Designing a nanobody against a winged helix-turn-helix domain

How can a protein grip a surface where small, greasy side chains sit beside charged and hydroxyl-bearing ones? It must cover the nonpolar patches without depriving polar groups of hydrogen-bond partners. That is the problem at this site on a winged helix-turn-helix domain-containing protein from Enterobacteriaceae. All structures and binding effects here are computed, so they are presumably reasonable guesses, but none is a measurement.

Target sequence: MSTISTDLIARIYAASELPLSNDELYREVQRETGMSDAELHELKEFGSDKTRTSGVKHKVRWFQHTLRQAGVIERVPEKRGVWRYS

Starting nanobody: DVQLVESGGGLVQPGGSLRLSCAASGRTANALVMGWFRQAPGKAREFVVAILLNGKTYDAVSLEGRFTISRDNAKNTVYLQINSLRPEDTAVYYCASLSILAVVNRDYEAYALYWGQGTLVTVSS

Computed backbone of the complex, before any changes:
Amino acid sequence: MSTISTDLIARIYAASELPLSNDELYREVQRETGMSDAELHELKEFGSDKTRTSGVKHKVRWFQHTLRQAGVIERVPEKRGVWRYS
Amino acid sequence: DVQLVESGGGLVQPGGSLRLSCAASGRTANALVMGWFRQAPGKAREFVVAILLNGKTYDAVSLEGRFTISRDNAKNTVYLQINSLRPEDTAVYYCASLSILAVVNRDYEAYALYWGQGTLVTVSS
């Protein structure tokens, strides 16, 4: 039941009593999906310059961006990479 | 074991008020997004209003504030308060749970996950 999706990301934020940093979000995704540390950190190439970054984390940030653009979550002022439900 | 059960429909005079309820159970309990739709005789089903778990609401523009959604998360129940009822409000009203993508894309019926059976509201003198 724990496929990475926009709904999964939204539910993680809805269940949290506190704002979440990106690293905390990744750990919640790992917990909900059961993926290993190796899977979470597996590097993939992205973009025309072939930048290497975690494929899972890249996907999670994509869904996070989607929720932010829709106003479902918002950035916590003065805290880089920390988000909460609007 | 997914179930959404609407209640509260009935015959009401123009100008009256009605409160619909939607009890959610199973996978729809504490659903992130809940919404109401309606289908008038001979017409396509249309979106009325949705509510997020945090209470934020999204309305169809044409309803002019006569429809108020609320939810009681402890009871897993969503309500639709309909005021100043008019004959054109006659319809079967459906409760649904929705993907968050309904809100993201503003395409509510396309992202409905589970539907109730509907409750009929008839507005007639």
């Amino acid at each position: 039941m724990s496929t990475i999706s926009t709904d999964l990301i939204a539910r993680i934020y809805a269940a949290s009593e506190l704002p979440l940093s990106n690293d905390e979000l990744y750990r919640e995704v790992q917990r909900e999906t059961g993926m290993s540390d190796a899977e979470l950190h597996e590097l993939k190439e992205f973009g025309s310059d072939k930048t290497r970054t975690s494929g899972v984390k890249h996907k999670v940030r994509w869904f996070q961006h989607t929720l932010r653009q829709a106003g479902v979550i918002e950035r916590v002022p003065e805290k880089r990479g920390v988000w909460r439900y609007s | 074991d997914v179930q959404l059960v609407e209640s509260g429909g009935g015959l009401v005079q123009p100008g009256g008020s009605l409160r619909l309820s939607c009890a959610a159970s199973g996978r729809t309990a504490n659903a992130l997004v809940m919404g109401w739709f309606r289908q008038a005789p001979g017409k396509a089903r249309e979106f009325v209003v949705a509510i997020l778990l945090n209470g934020k609401t999204y309305d169809a523009v044409s309803l002019e504030g006569r429809f108020t959604i609320s939810r009681d998360n402890a009871k897993n129940t969503v309500y639709l308060q309909i005021n100043s009822l008019r004959p054109e409000d006659t319809a079967v009203y459906y409760c649904a749970s929705l993907s968050i993508l309904a809100v993201v894309n503003r395409d509510y019926e396309a992202y409905a996950l589970y539907w109730g059976q509907g409750t009929l509201v008839t507005v007639s003198s």

Numbering runs sequentially along each chain, without an antibody numbering scheme. At the outset, the binder's CDR3 loop meets the target's helical residues T6, D7, A10, T66, L67 and A70. CDR1 also touches A10, and CDR2 reaches Y85 on a target strand. Every swap is made in the binder, and each variant is compared with the reference, the best design up to that point.

1. What happens with S99N in CDR3? Prediction: the variant binds far more weakly. Serine hydrogen-bonds to the target's D7, whereas with asparagine no reliable binding pose emerges. The longer amide may be unable to reproduce the geometry of the short hydroxyl.

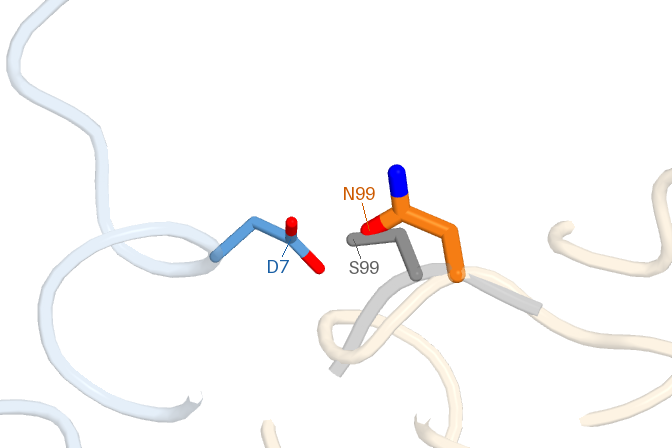
S99N beside the target's D7, with the old side chain gray, the new one orange and target residues blue. Each close-up shows one of several predicted models, with close polar atoms joined by dashes; a bond that most other predictions lack is treated as absent in the text.

2. Does N105Y, further along CDR3, make a difference? Prediction: binding stays about the same. Neither asparagine nor tyrosine keeps lasting contact with the target, so the ring apparently finds nothing to cover. The reference is unchanged.

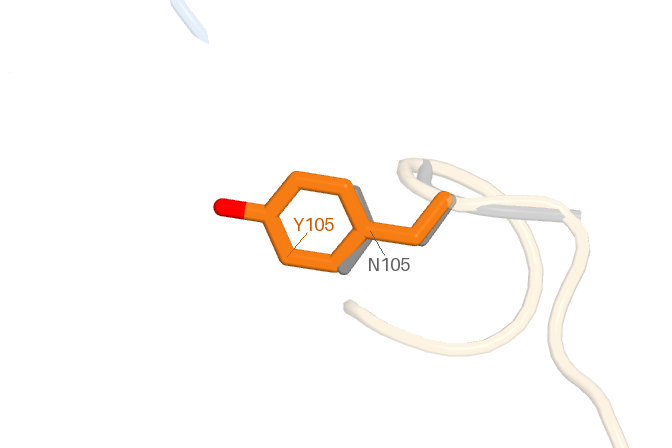
N105Y, with no target residue near enough to draw.

3. How does L53Q in CDR2 fare? Prediction: there is little change in binding. Leucine only grazes the target's A14, and glutamine brushes A14 and Y85. Such glancing contact seems indifferent to polarity, and the swap is not kept.

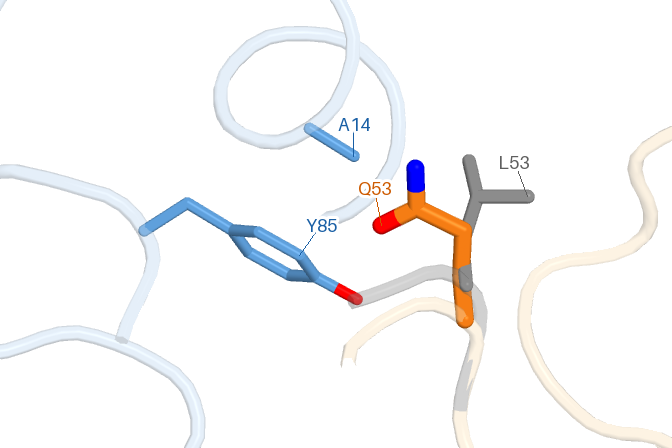
L53Q with the target's A14 and Y85.

4. What about I100D in CDR3? Prediction: this design binds much more weakly. Isoleucine nestles against the target's T6, D7, A10 and L67, while its backbone hydrogen-bonds to D7. Aspartate yields no dependable pose, plausibly because it brings a negative charge into a largely nonpolar patch beside another acid.

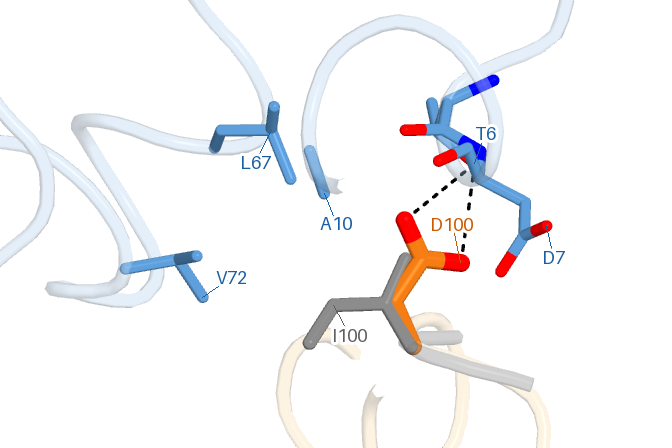
I100D among the target's T6, D7, A10, L67 and V72.

5. And I100A? Prediction: the nanobody binds far more weakly. Alanine is nonpolar and could offer the same backbone bond to D7, yet the complex has no settled arrangement. A lone methyl group probably leaves too much of isoleucine's space empty.

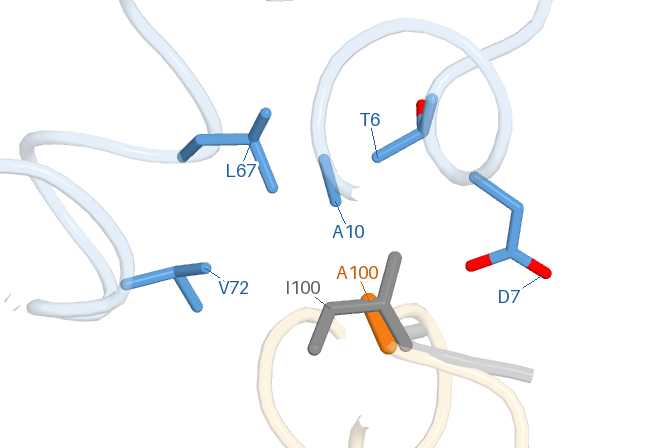
I100A with target residues T6, D7, A10, L67 and V72.

6. How does I100F compare? Prediction: it binds much more weakly than the reference. Isoleucine's snug contacts give way to an uncertain pose. Phenylalanine has ample greasy surface, which suggests that its broad, flat ring is the wrong shape for this spot.

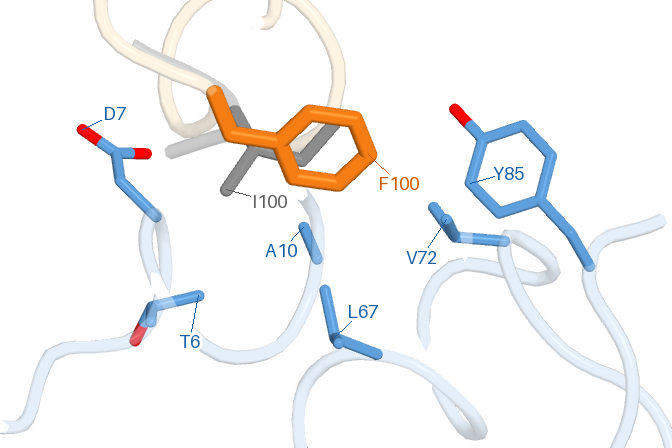
I100F amid the target's T6, D7, A10, L67, V72 and Y85.

7. What does A31P do in CDR1? Prediction: the variant binds more tightly and becomes the reference. Alanine and proline both merely skim the target's R11, but the binder's L53 now rests against A14. Proline restricts the backbone and may favor a useful loop shape, though its own contacts do not explain the gain.

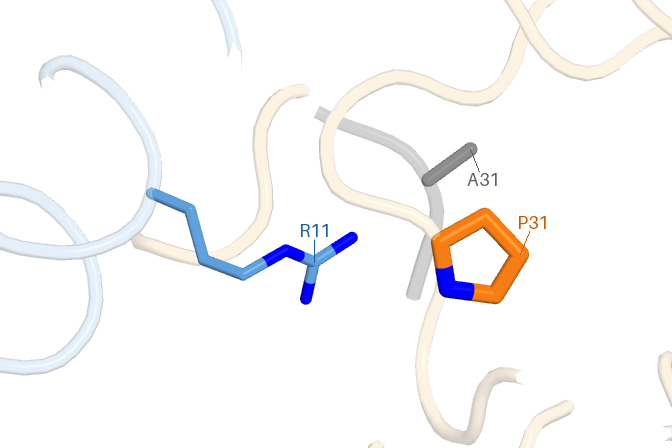
A31P next to the target's R11.

8. With P31 in place, what is the effect of I100D? Prediction: again, the design binds far more weakly. Isoleucine still lies against T6, D7, A10 and L67, and aspartate leaves no trustworthy pose. The proline evidently does not make a charge acceptable here.

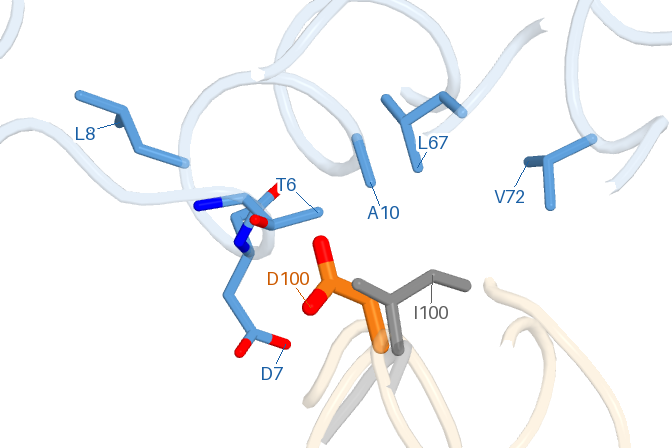
I100D laid onto the earlier design's pose, with the target's T6, D7, L8, A10, L67 and V72.

9. How does N105Y behave on this reference? Prediction: binding is essentially unchanged. As before, neither side chain engages the target consistently, and the asparagine stays.

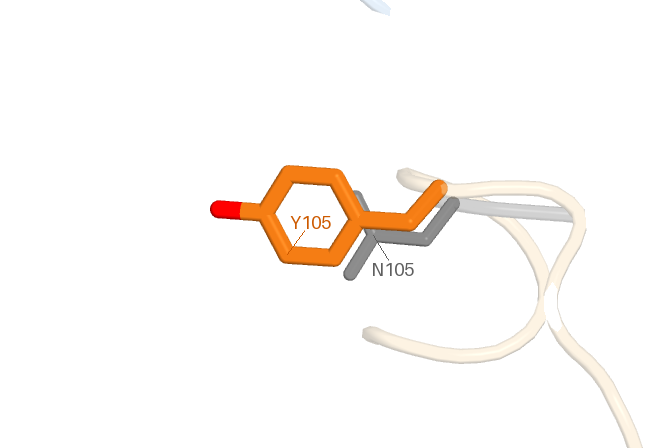
N105Y, with no target residue within drawing range.

10. What follows from R106G in CDR3? Prediction: the variant binds about as tightly as the reference. Neither residue makes a persistent target contact, so the positive charge appears dispensable. The binder's N54 loses its contact with Y85 at no evident cost, and the swap is set aside.

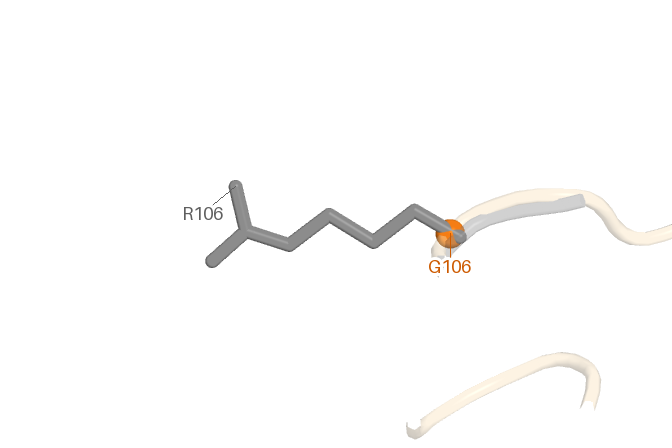
R106G, with no target residue close enough to show.

11. Where does I100T lead? Prediction: it binds much more weakly. Isoleucine's contacts with T6, D7, A10 and L67 are replaced by no convincing pose. Threonine is similarly branched but shorter and polar, so branching alone seems insufficient.

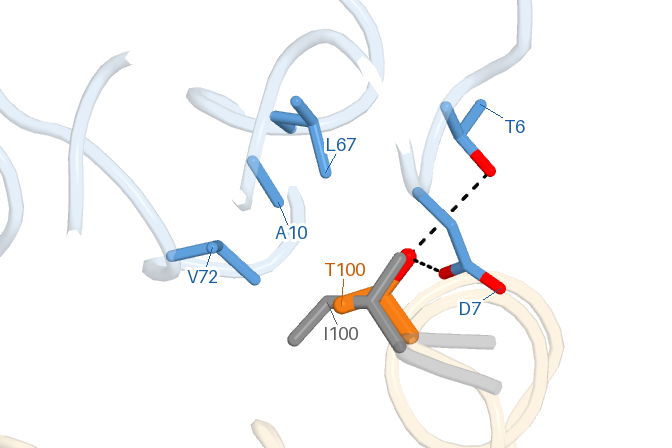
I100T with the target's T6, D7, A10, L67 and V72.

12. What comes of L52Q in CDR2? Prediction: the nanobody binds far more tightly, making this the new reference. Leucine leans on the target's Y85, whereas glutamine hydrogen-bonds to it. The binder's N54 also gains a hydrogen bond to the backbone of S86, and I100 reaches V72, while L53 lets go of A14. Tyrosine offers a hydroxyl as well as a ring, and a directional bond to this residue may seat the whole binder better.

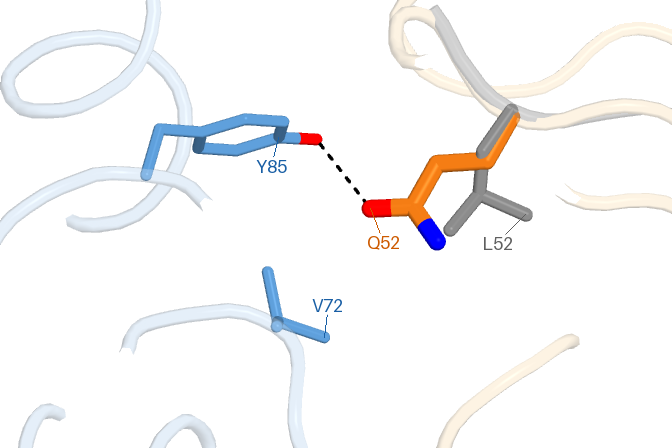
L52Q with the target's V72 and Y85, the old binder laid onto the new pose.

13. How does the design respond to L32T in CDR1? Prediction: it binds far more weakly. Leucine covers the target's A10 and R11, but threonine reaches only R11, and the backbone hydrogen bond from the binder's N30 to R11 disappears. Leucine's nonpolar reach probably helps hold this loop against the helix.

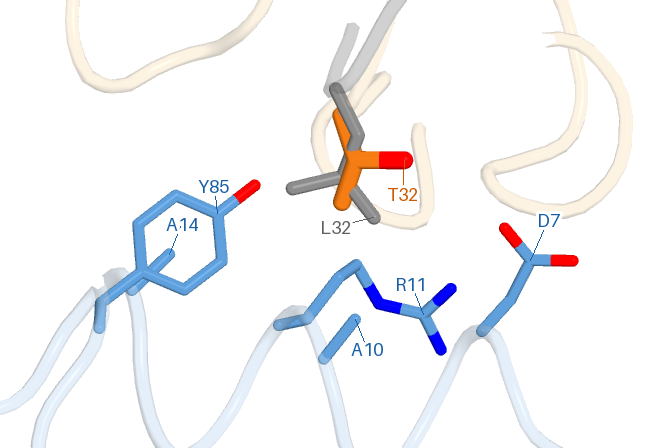
L32T with target residues D7, A10, R11, A14 and Y85.

14. What does S99N do alongside P31 and Q52? Prediction: the variant binds much more weakly. This time there is a pose to inspect: asparagine touches the target's D7 without making serine's hydrogen bond, and N30 loses its backbone bond to R11. Both results at this position suggest that a polar group needs the right length too.

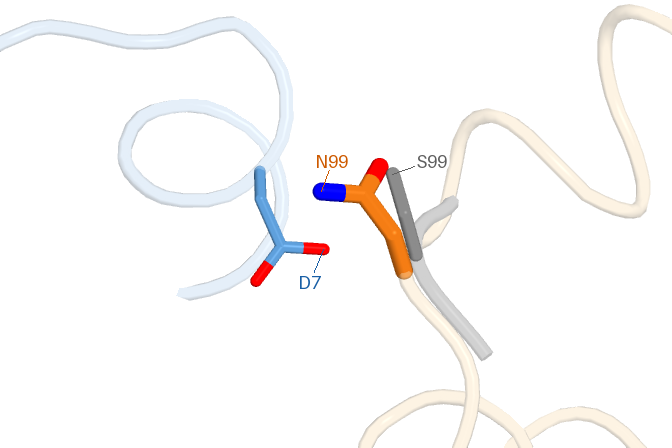
S99N next to the target's D7.

15. And I100T on the current reference? Prediction: the design binds far more weakly. Threonine keeps the backbone bond to the target's D7 and adds another through its hydroxyl, but gives up isoleucine's packing on T6, D7, A10, L67 and V72. Elsewhere, the binder's L53 meets Y85 and V104 meets T66, while Q52 and N54 lose their hold on Y85 and S86. An extra hydrogen bond apparently cannot replace a well-filled nonpolar patch.

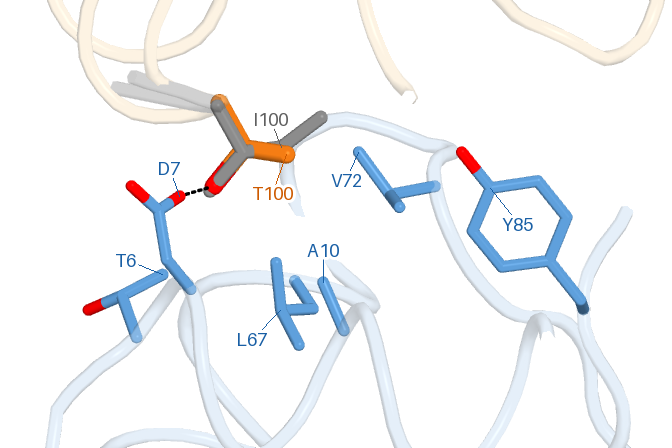
I100T among the target's T6, D7, A10, L67, V72 and Y85.

16. What is the result of N54D in CDR2? Prediction: it binds much more weakly. Asparagine lies against the target's Y85 and S86 and hydrogen-bonds to the S86 backbone, while aspartate keeps only the Y85 contact. The two are nearly the same shape, so the likely cause is the lost amide donor, the added charge, or both.

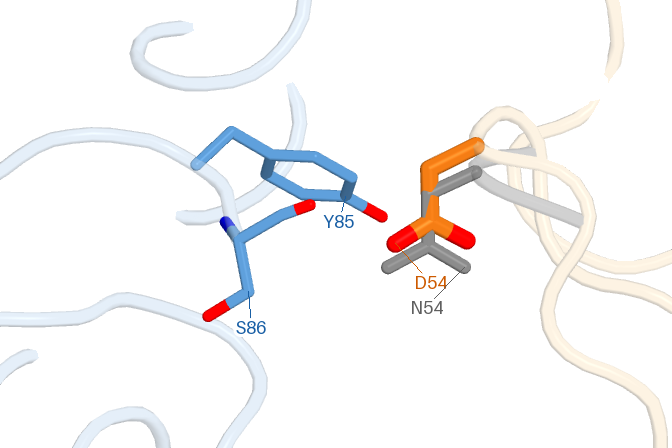
N54D beside the target's Y85 and S86.

The best design overall is A31P+L52Q. It is predicted to bind far more tightly than the starting nanobody, with moderate confidence in the modelled interface.

Final sequence: DVQLVESGGGLVQPGGSLRLSCAASGRTANPLVMGWFRQAPGKAREFVVAIQLNGKTYDAVSLEGRFTISRDNAKNTVYLQINSLRPEDTAVYYCASLSILAVVNRDYEAYALYWGQGTLVTVSS

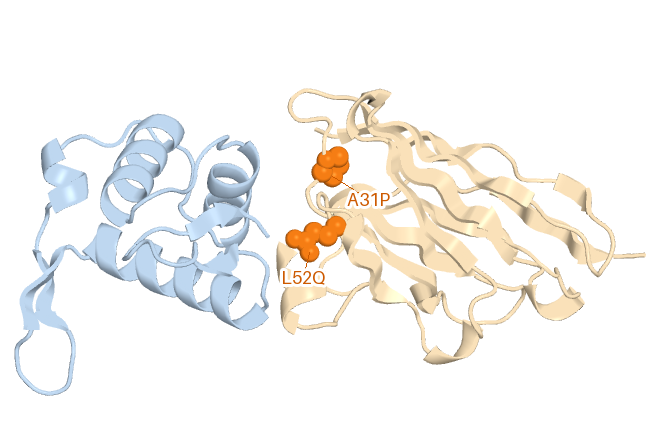
The whole final complex, with the target pale blue, the binder pale orange and the side chains that differ from the start as orange spheres.

So what does this target want? The predictions favor a medium-sized, branched, nonpolar side chain at binder position 100, where isoleucine fits against the target's T6, D7, A10, L67 and V72. Next to it, they favor the short hydroxyl of S99 for bonding to D7. In CDR1, they favor proline at 31 and leucine at 32, the latter covering A10 and R11. In CDR2, they favor neutral amides, with Q52 bonding to Y85 and N54 to the S86 backbone. The binder's L101 and V104 also rest on T6 and A70, but neither is tested, and the swaps tried at 53, 105 and 106 matter little. The changes to avoid, on these predictions, are a charged, polar, tiny or aromatic residue at 100, a longer amide at 99, a short polar residue at 32 and an acid at 54.